# Editing a minibinder against a sensory transduction regulator

The target is a sensory transduction regulator from Micromonosporaceae, possibly a single domain of it.

Target sequence: MRAEWRTLCAADDMRVRGKRITVSFANERSHDVQVLDEGDSYLLTAVVAEADDLDPGQDAARAAWRRNRHSSLVGFRIDEEGRLIAQAWTPKDGLTPEAFHTLVRTVAREADRYEFWLTGSDDR

Starting binder: MSEEEKIELLAEKYAKKIKKYFKEDGINLSKKDKKILIEIAVMNQLYIYNPEISYSVRLEIVDKVRKLVL

The two are predicted to dock like this:
Amino acid sequence: MRAEWRTLCAADDMRVRGKRITVSFANERSHDVQVLDEGDSYLLTAVVAEADDLDPGQDAARAAWRRNRHSSLVGFRIDEEGRLIAQAWTPKDGLTPEAFHTLVRTVAREADRYEFWLTGSDDR
Amino acid sequence: MSEEEKIELLAEKYAKKIKKYFKEDGINLSKKDKKILIEIAVMNQLYIYNPEISYSVRLEIVDKVRKLVL
Repeated sequence: MRAEWRTLCAADDMRVRGKRITVSFANERSHDVQVLDEGDSYLLTAVVAEADDLDPGQDAARAAWRRNRHSSLVGFRIDEEGRLIAQAWTPKDGLTPEAFHTLVRTVAREADRYEFWLTGSDDR
Repeated sequence: MSEEEKIELLAEKYAKKIKKYFKEDGINLSKKDKKILIEIAVMNQLYIYNPEISYSVRLEIVDKVRKLVL
């Protein structure tokens, strides 16, 4: 059985386990990106913060809305479980290893940056 | 504003953002790689900000952005 997206993950900074890619950064931080195969496309997601780690109410959703204005490849949203997630869609057709690497790294990096910002290194 | 005018404005807006992104981080990306990344970026942004736009119109915007960027 051939796993198409897994063949695109041949990079030193990526380790695949099941449906998850662990992306490693130079500062020894890492972030997991989950791959969902939707038939003609992939959906890539990374958890930025669990619901319990977010301030109650609309501040997280409003902040995600503002952050989306500055991102080209990744969208931030609150999911059905109240988690803040980073998400990117990609078609399978025409997808190259370099484009996939760029997308996965961007999802992981943006999620990790946002998580770092939210969890106490920057109060705001 | 007509639908055509809205399409042109969105295409110009996204082309500007994507050109900036590629200028900062596009050294190792081929034209083929940029072409698919444009589709990814435009589609993700339209889903967030203009979910009312039909799929066929979204593809039209993607094509216009490609012409402006590439």

All structures and binding outcomes here are computed, not measured.

Step 1. Is changing the binder's isoleucine 36 to tyrosine worth it? Prediction: probably not; binding should fall. In the binder's second helix, Ile36 rests against target Pro91, whereas tyrosine cannot be placed reliably, perhaps because its ring is too bulky. The starting design remains the reference, the best so far, on which the next edit is made.

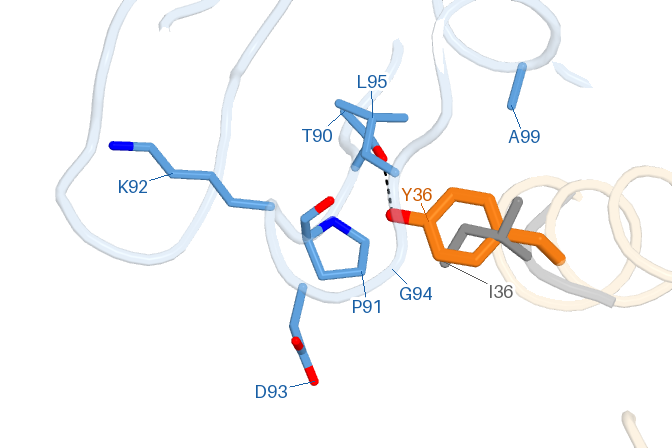
Binder isoleucine 36 (gray) to tyrosine (orange), with target residues including Pro91, Gly94 and Leu95 in blue. The close-ups each come from a single predicted structure, whose polar contacts are dashed; some don't hold up in repeat predictions, and the text doesn't count them.

Step 2. Do lysine 17 to arginine and aspartate 25 to glutamate together hold the target more firmly? Prediction: yes, far more firmly. In the binder's first helix, Arg17 keeps lysine's hydrogen bond to the backbone of target Arg69 and adds packing there. Glu25 forms a salt bridge with target Arg109, where aspartate had no lasting contact, while binder Asn44 loses its bond to target Trp89's backbone. Neither edit can take sole credit, and both enter the reference.

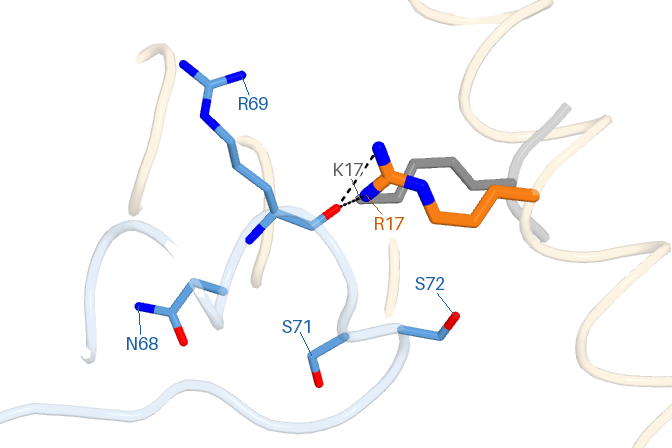
Binder lysine 17 to arginine, with target Asn68, Arg69, Ser71 and Ser72.

Step 3. Should I prioritize isoleucine 36 to tryptophan? Prediction: no; expected binding drops sharply. Isoleucine's contact with target Pro91 gives way to an uncertain placement. The bigger ring, like tyrosine, suggests limited room beside this target proline.

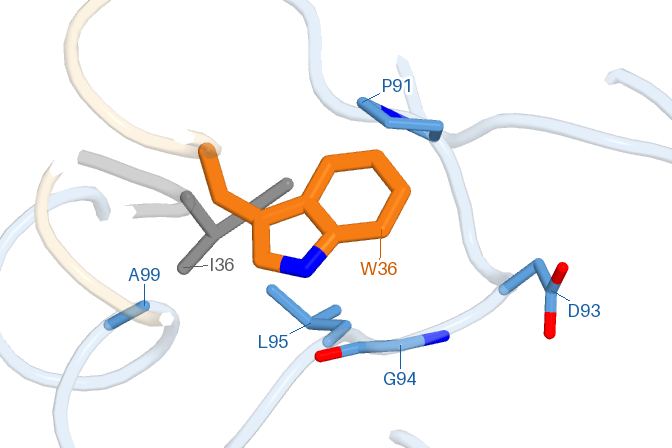
Binder isoleucine 36 to tryptophan, with target Pro91, Gly94 and Leu95.

Step 4. Is leucine 29 to tyrosine worth making? Prediction: probably, yes; a gain in binding is expected. In the binder's loop, leucine leans on target Glu98. Tyrosine keeps that contact and both touches and hydrogen-bonds to target Thr102, so a ring tipped with a hydroxyl seems to suit this polar stretch of helix. Binder Asp33 and Ile36 also gain contacts with target Glu98 and Leu95, respectively. Tyr29 is kept.

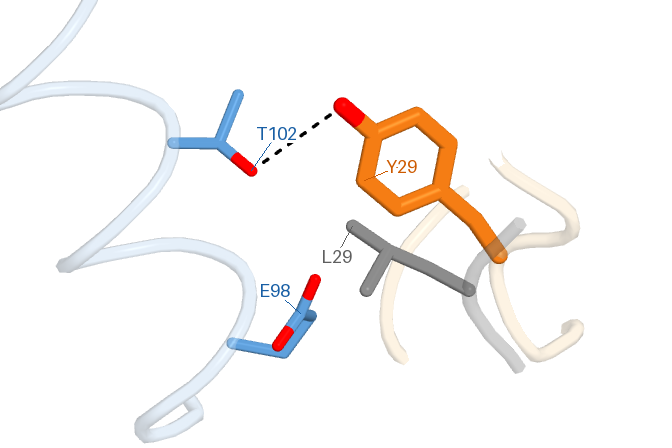
Binder leucine 29 to tyrosine, with target Glu98 and Thr102.

Step 5. Does glutamate 39 to aspartate leave the target more tightly bound? Prediction: no, much less tightly. Glu39, in the binder's second helix, only grazes target Trp89 and Pro91, and the shorter aspartate has no dependable modelled position. Such light contacts do not explain so large a loss. Glu39 stays.

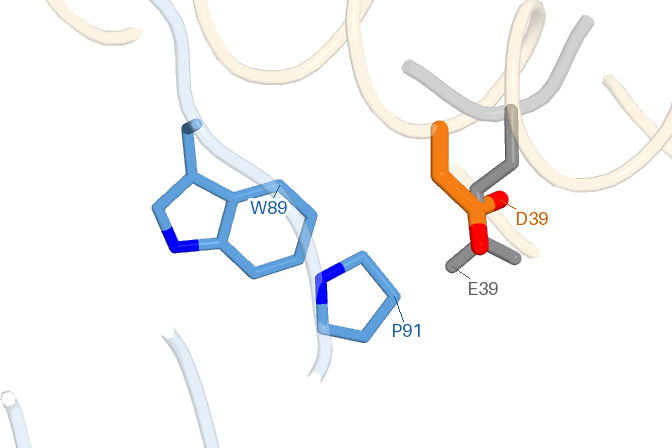
Binder glutamate 39 to aspartate, with target Trp89 and Pro91.

Step 6. Does reverting glutamate 25 to aspartate deserve priority? Prediction: no; modelled binding falls. The salt bridge to target Arg109 disappears with nothing in its place. Since the charge is the same, the shorter side chain is the likely cause, and Glu25 appears to have contributed in step 2.

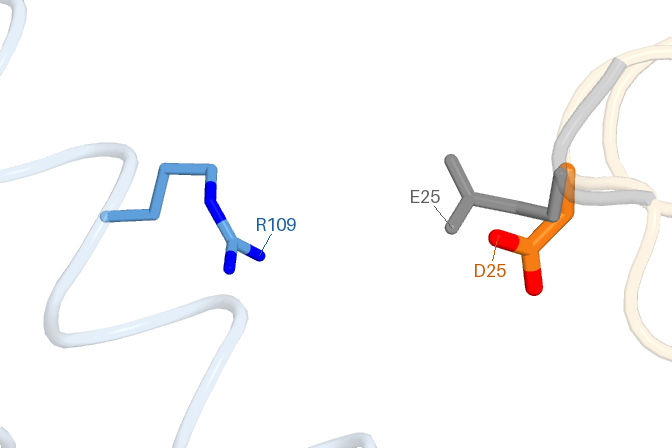
Binder glutamate 25 to aspartate, with target Arg109.

Step 7. Would isoleucine 48 to phenylalanine be worthwhile? Prediction: probably; binding should rise. Ile48, in the binder's second helix, touches target Trp65 and Asn68. Phenylalanine gives up Trp65, keeps Asn68 and reaches the target's strand residues Gly75, Phe76 and Gln87. Its flat ring plausibly covers surface that glycine leaves open. Phe48 joins the reference.

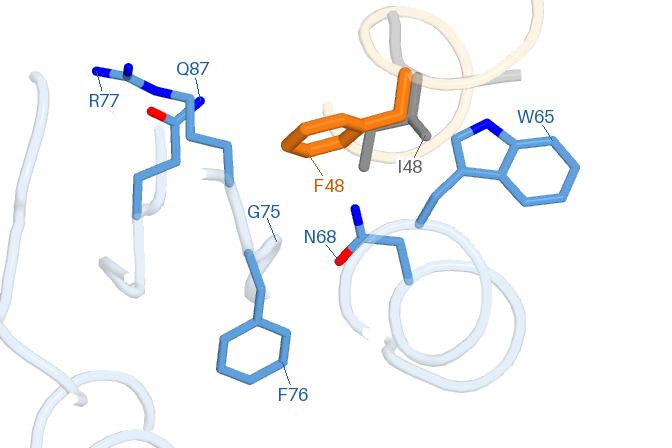
Binder isoleucine 48 to phenylalanine, with target Trp65, Asn68, Gly75, Phe76 and Gln87.

Step 8. Does alanine 41 to glycine give a firmer hold than the reference? Prediction: no, a weaker one. Both residues, in the binder's second helix, merely brush target Ser72 and Leu73, but binder Phe48 loses contact with target Asn68 and Phe76. Flexible glycine may loosen the helix that positions the ring.

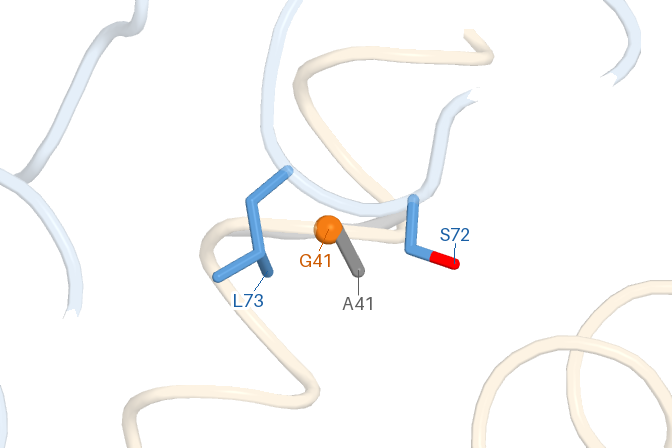
Binder alanine 41 to glycine, with target Ser72 and Leu73.

Step 9. Should I favor phenylalanine 48 to histidine when choosing binders to make? Prediction: no particular reason; expected binding is about the same. Histidine still lies against target Asn68 and Gly75, losing Phe76 and Gln87 but adding a hydrogen bond to Asn68. That bond may offset the smaller ring's reduced coverage. Phe48 stays.

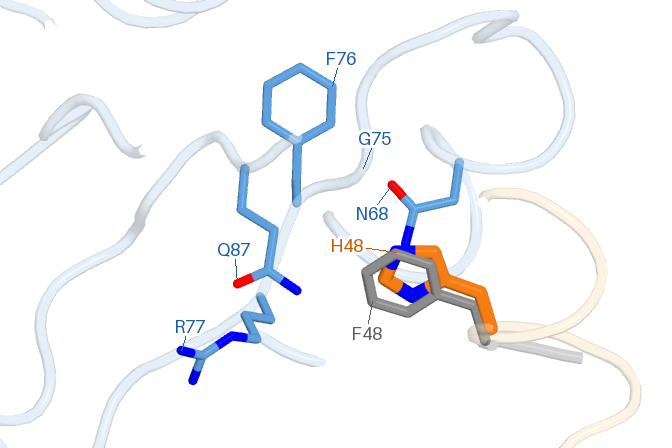
Binder phenylalanine 48 to histidine, with target Asn68, Gly75, Phe76 and Gln87.

Step 10. Is alanine 41 to lysine worth a try? Prediction: probably not; binding should fall steeply. Lysine presses against target Ser72 and Leu73, which alanine only skims, and binder Asn44 regains its bond to target Trp89. However, binder Arg17, Tyr21 and Tyr29 lose contacts with target Ser71, Leu73 and Thr102, respectively. The long, charged side chain seems to crowd out its neighbors.

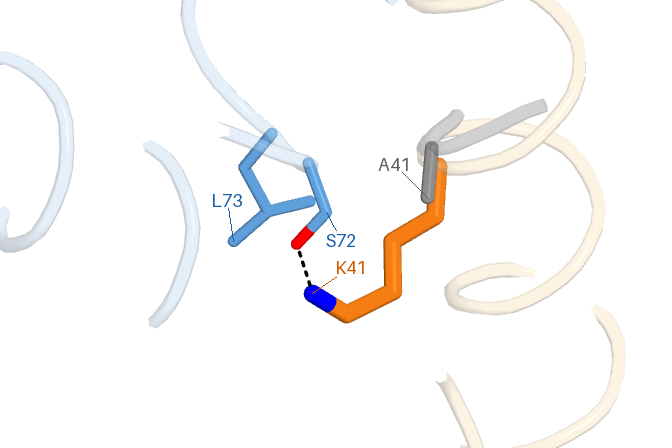
Binder alanine 41 to lysine, with target Ser72 and Leu73.

Step 11. Is the target bound more firmly after changing glutamate 25 to lysine? Prediction: no, about as firmly. The salt bridge to target Arg109 goes, lysine finds no stable partner, and binder Tyr29 loses its packing against target Thr102. The bridge therefore looks dispensable. Lysine and glutamate both suit helices better than aspartate, which could reconcile this with step 6; the contacts alone do not. The reference keeps Glu25.

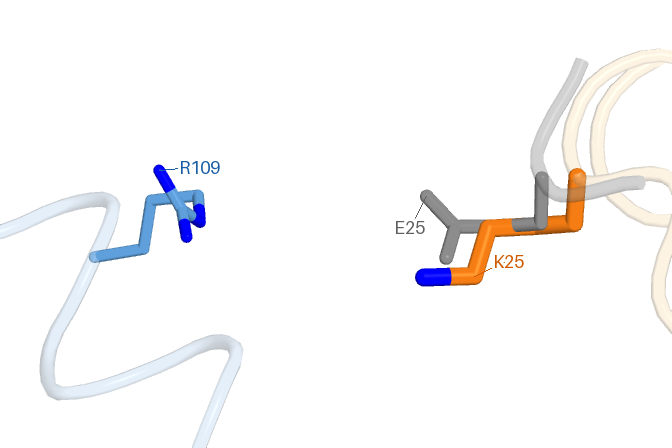
Binder glutamate 25 to lysine, with target Arg109.

Step 12. Should glutamine 45 to alanine be a priority? Prediction: no; computed binding falls. From the binder's second helix, Gln45 hydrogen-bonds to the backbone of target Asn68 and Ser71, which alanine's methyl group cannot do. Binder Asn44 shifts from target Val74 to Ala88 and Trp89, and binder Phe48 loses target Asn68. A new bond from binder Tyr21 to target Thr106 apparently does not compensate.

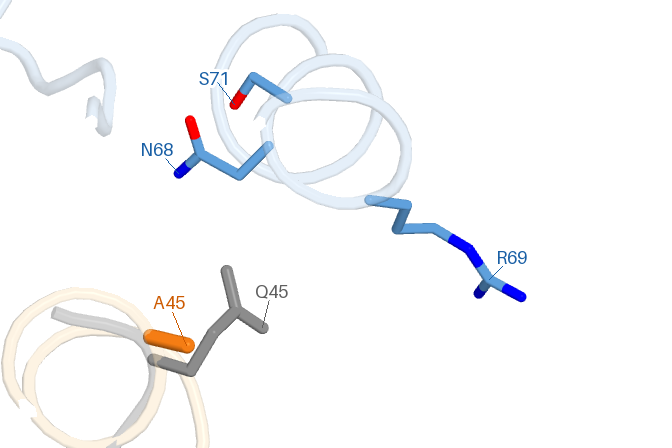
Binder glutamine 45 to alanine, with target Asn68, Arg69 and Ser71.

Step 13. Is it worth changing tyrosine 49 to asparagine? Prediction: probably, yes; stronger binding is expected. Tyr49, in the binder's second helix, spans target Trp65, Asn68 and Arg69, bonding to the backbones of Trp65 and Arg69. Asparagine contacts only Asn68, bonding to its backbone. Binder Arg17 gains target His70 and Ser72, and binder Tyr21 gains target Thr102, while binder Asn44 and Gln45 lose target Val74 and Asn68, respectively. The smaller residue may let the first helix settle closer. Asn49 is carried forward.

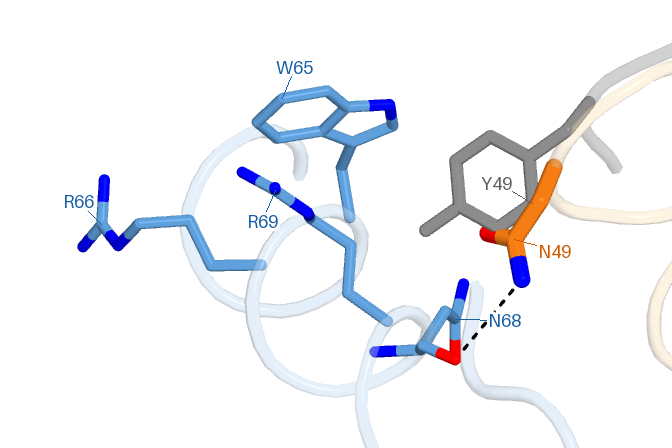
Binder tyrosine 49 to asparagine, with target Trp65, Asn68 and Arg69.

Step 14. Does lysine 32 to glutamate tighten the hold on the target? Prediction: no, it stays about the same. Lys32, in the binder's second helix, rests on target Thr96, which glutamate hardly reaches. Neither that contact nor the charge seems to matter much, and Lys32 remains.

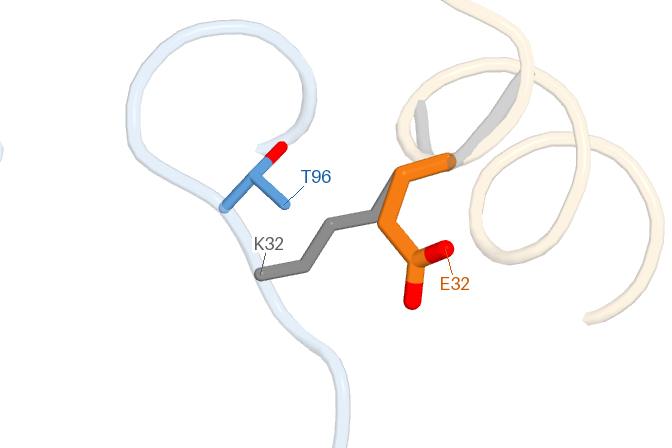
Binder lysine 32 to glutamate, with target Thr96.

Step 15. Should I prioritize tyrosine 21 to phenylalanine? Prediction: yes; modelled binding rises. This ring in the binder's first helix keeps its contacts with target Leu73 and Thr102, but loses Ser72 and the hydrogen bond to Thr106. Lost contacts do not explain a gain, though burying the hydroxyl may have cost more than its bond repaid. Phe21 enters the reference.

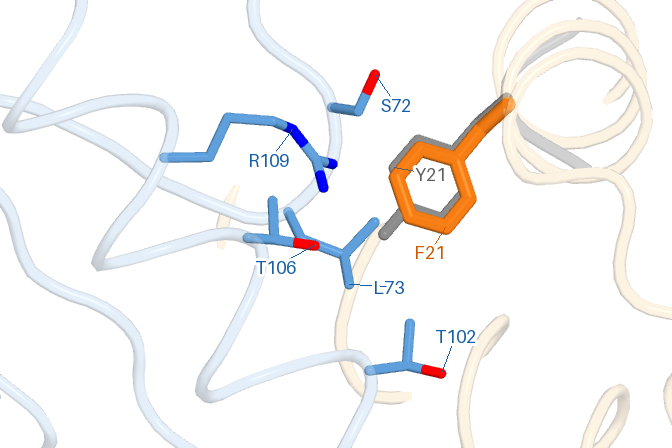
Binder tyrosine 21 to phenylalanine, with target Ser72, Leu73, Thr102 and Thr106.

Step 16. On this reference, is glutamine 45 to alanine worth it? Prediction: not for binding; little change is expected. Alanine gives up the bond to target Ser71's backbone, and binder Phe48 loses touch with target Arg77. Unlike in step 12, Gln45 has no bond to target Asn68 to lose. Binder Asn49 now supplies one, which may explain the tolerance. Gln45 stays.

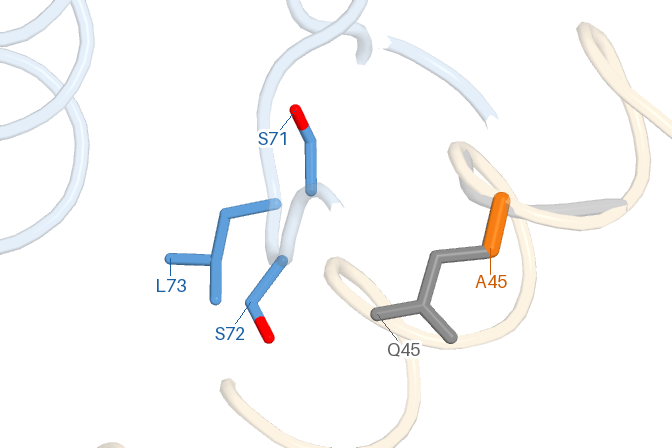
Binder glutamine 45 to alanine, with target Ser71, Ser72 and Leu73.

The best design overall is the reference from step 15, carrying Arg17, Phe21, Glu25, Tyr29, Phe48 and Asn49. It is predicted to bind far better than the starting design, with a confidently modelled interface.

Final binder: MSEEEKIELLAEKYAKRIKKFFKEEGINYSKKDKKILIEIAVMNQLYFNNPEISYSVRLEIVDKVRKLVL

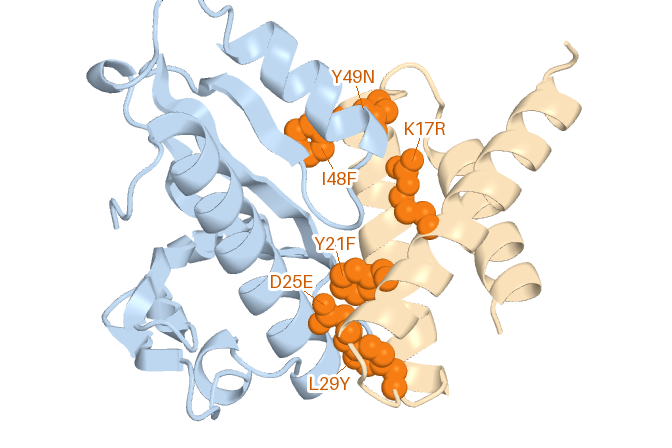
The final complex, with the target pale blue, the binder pale orange and side chains that differ from the start as orange spheres.

What does this target want? Along the binder's second helix, the favored design retains hydrophobic Ile36, Leu37, Ile40 and Met43 against target Trp89 to Pro91 and the helix bearing Ala99, Thr102 and Leu103, though of these only position 36 was varied. The predictions favor a ring at binder position 48 over target Gly75, small alanine at 41, and a compact amide at 49 that joins binder Asn44 and Gln45 in bonding to the target's backbone.

Elsewhere on the binder, they favor a nonpolar ring at 21 against target Leu73, and tyrosine at 29 to reach target Thr102. Position 25 takes glutamate or lysine about equally, and arginine at 17 bonds to the target's backbone, although its benefit was never isolated.

The predictions argue against bulky rings at binder position 36, glycine or lysine at 41, aspartate at 25 or 39, and removing Gln45 while it supplies the bond to target Asn68.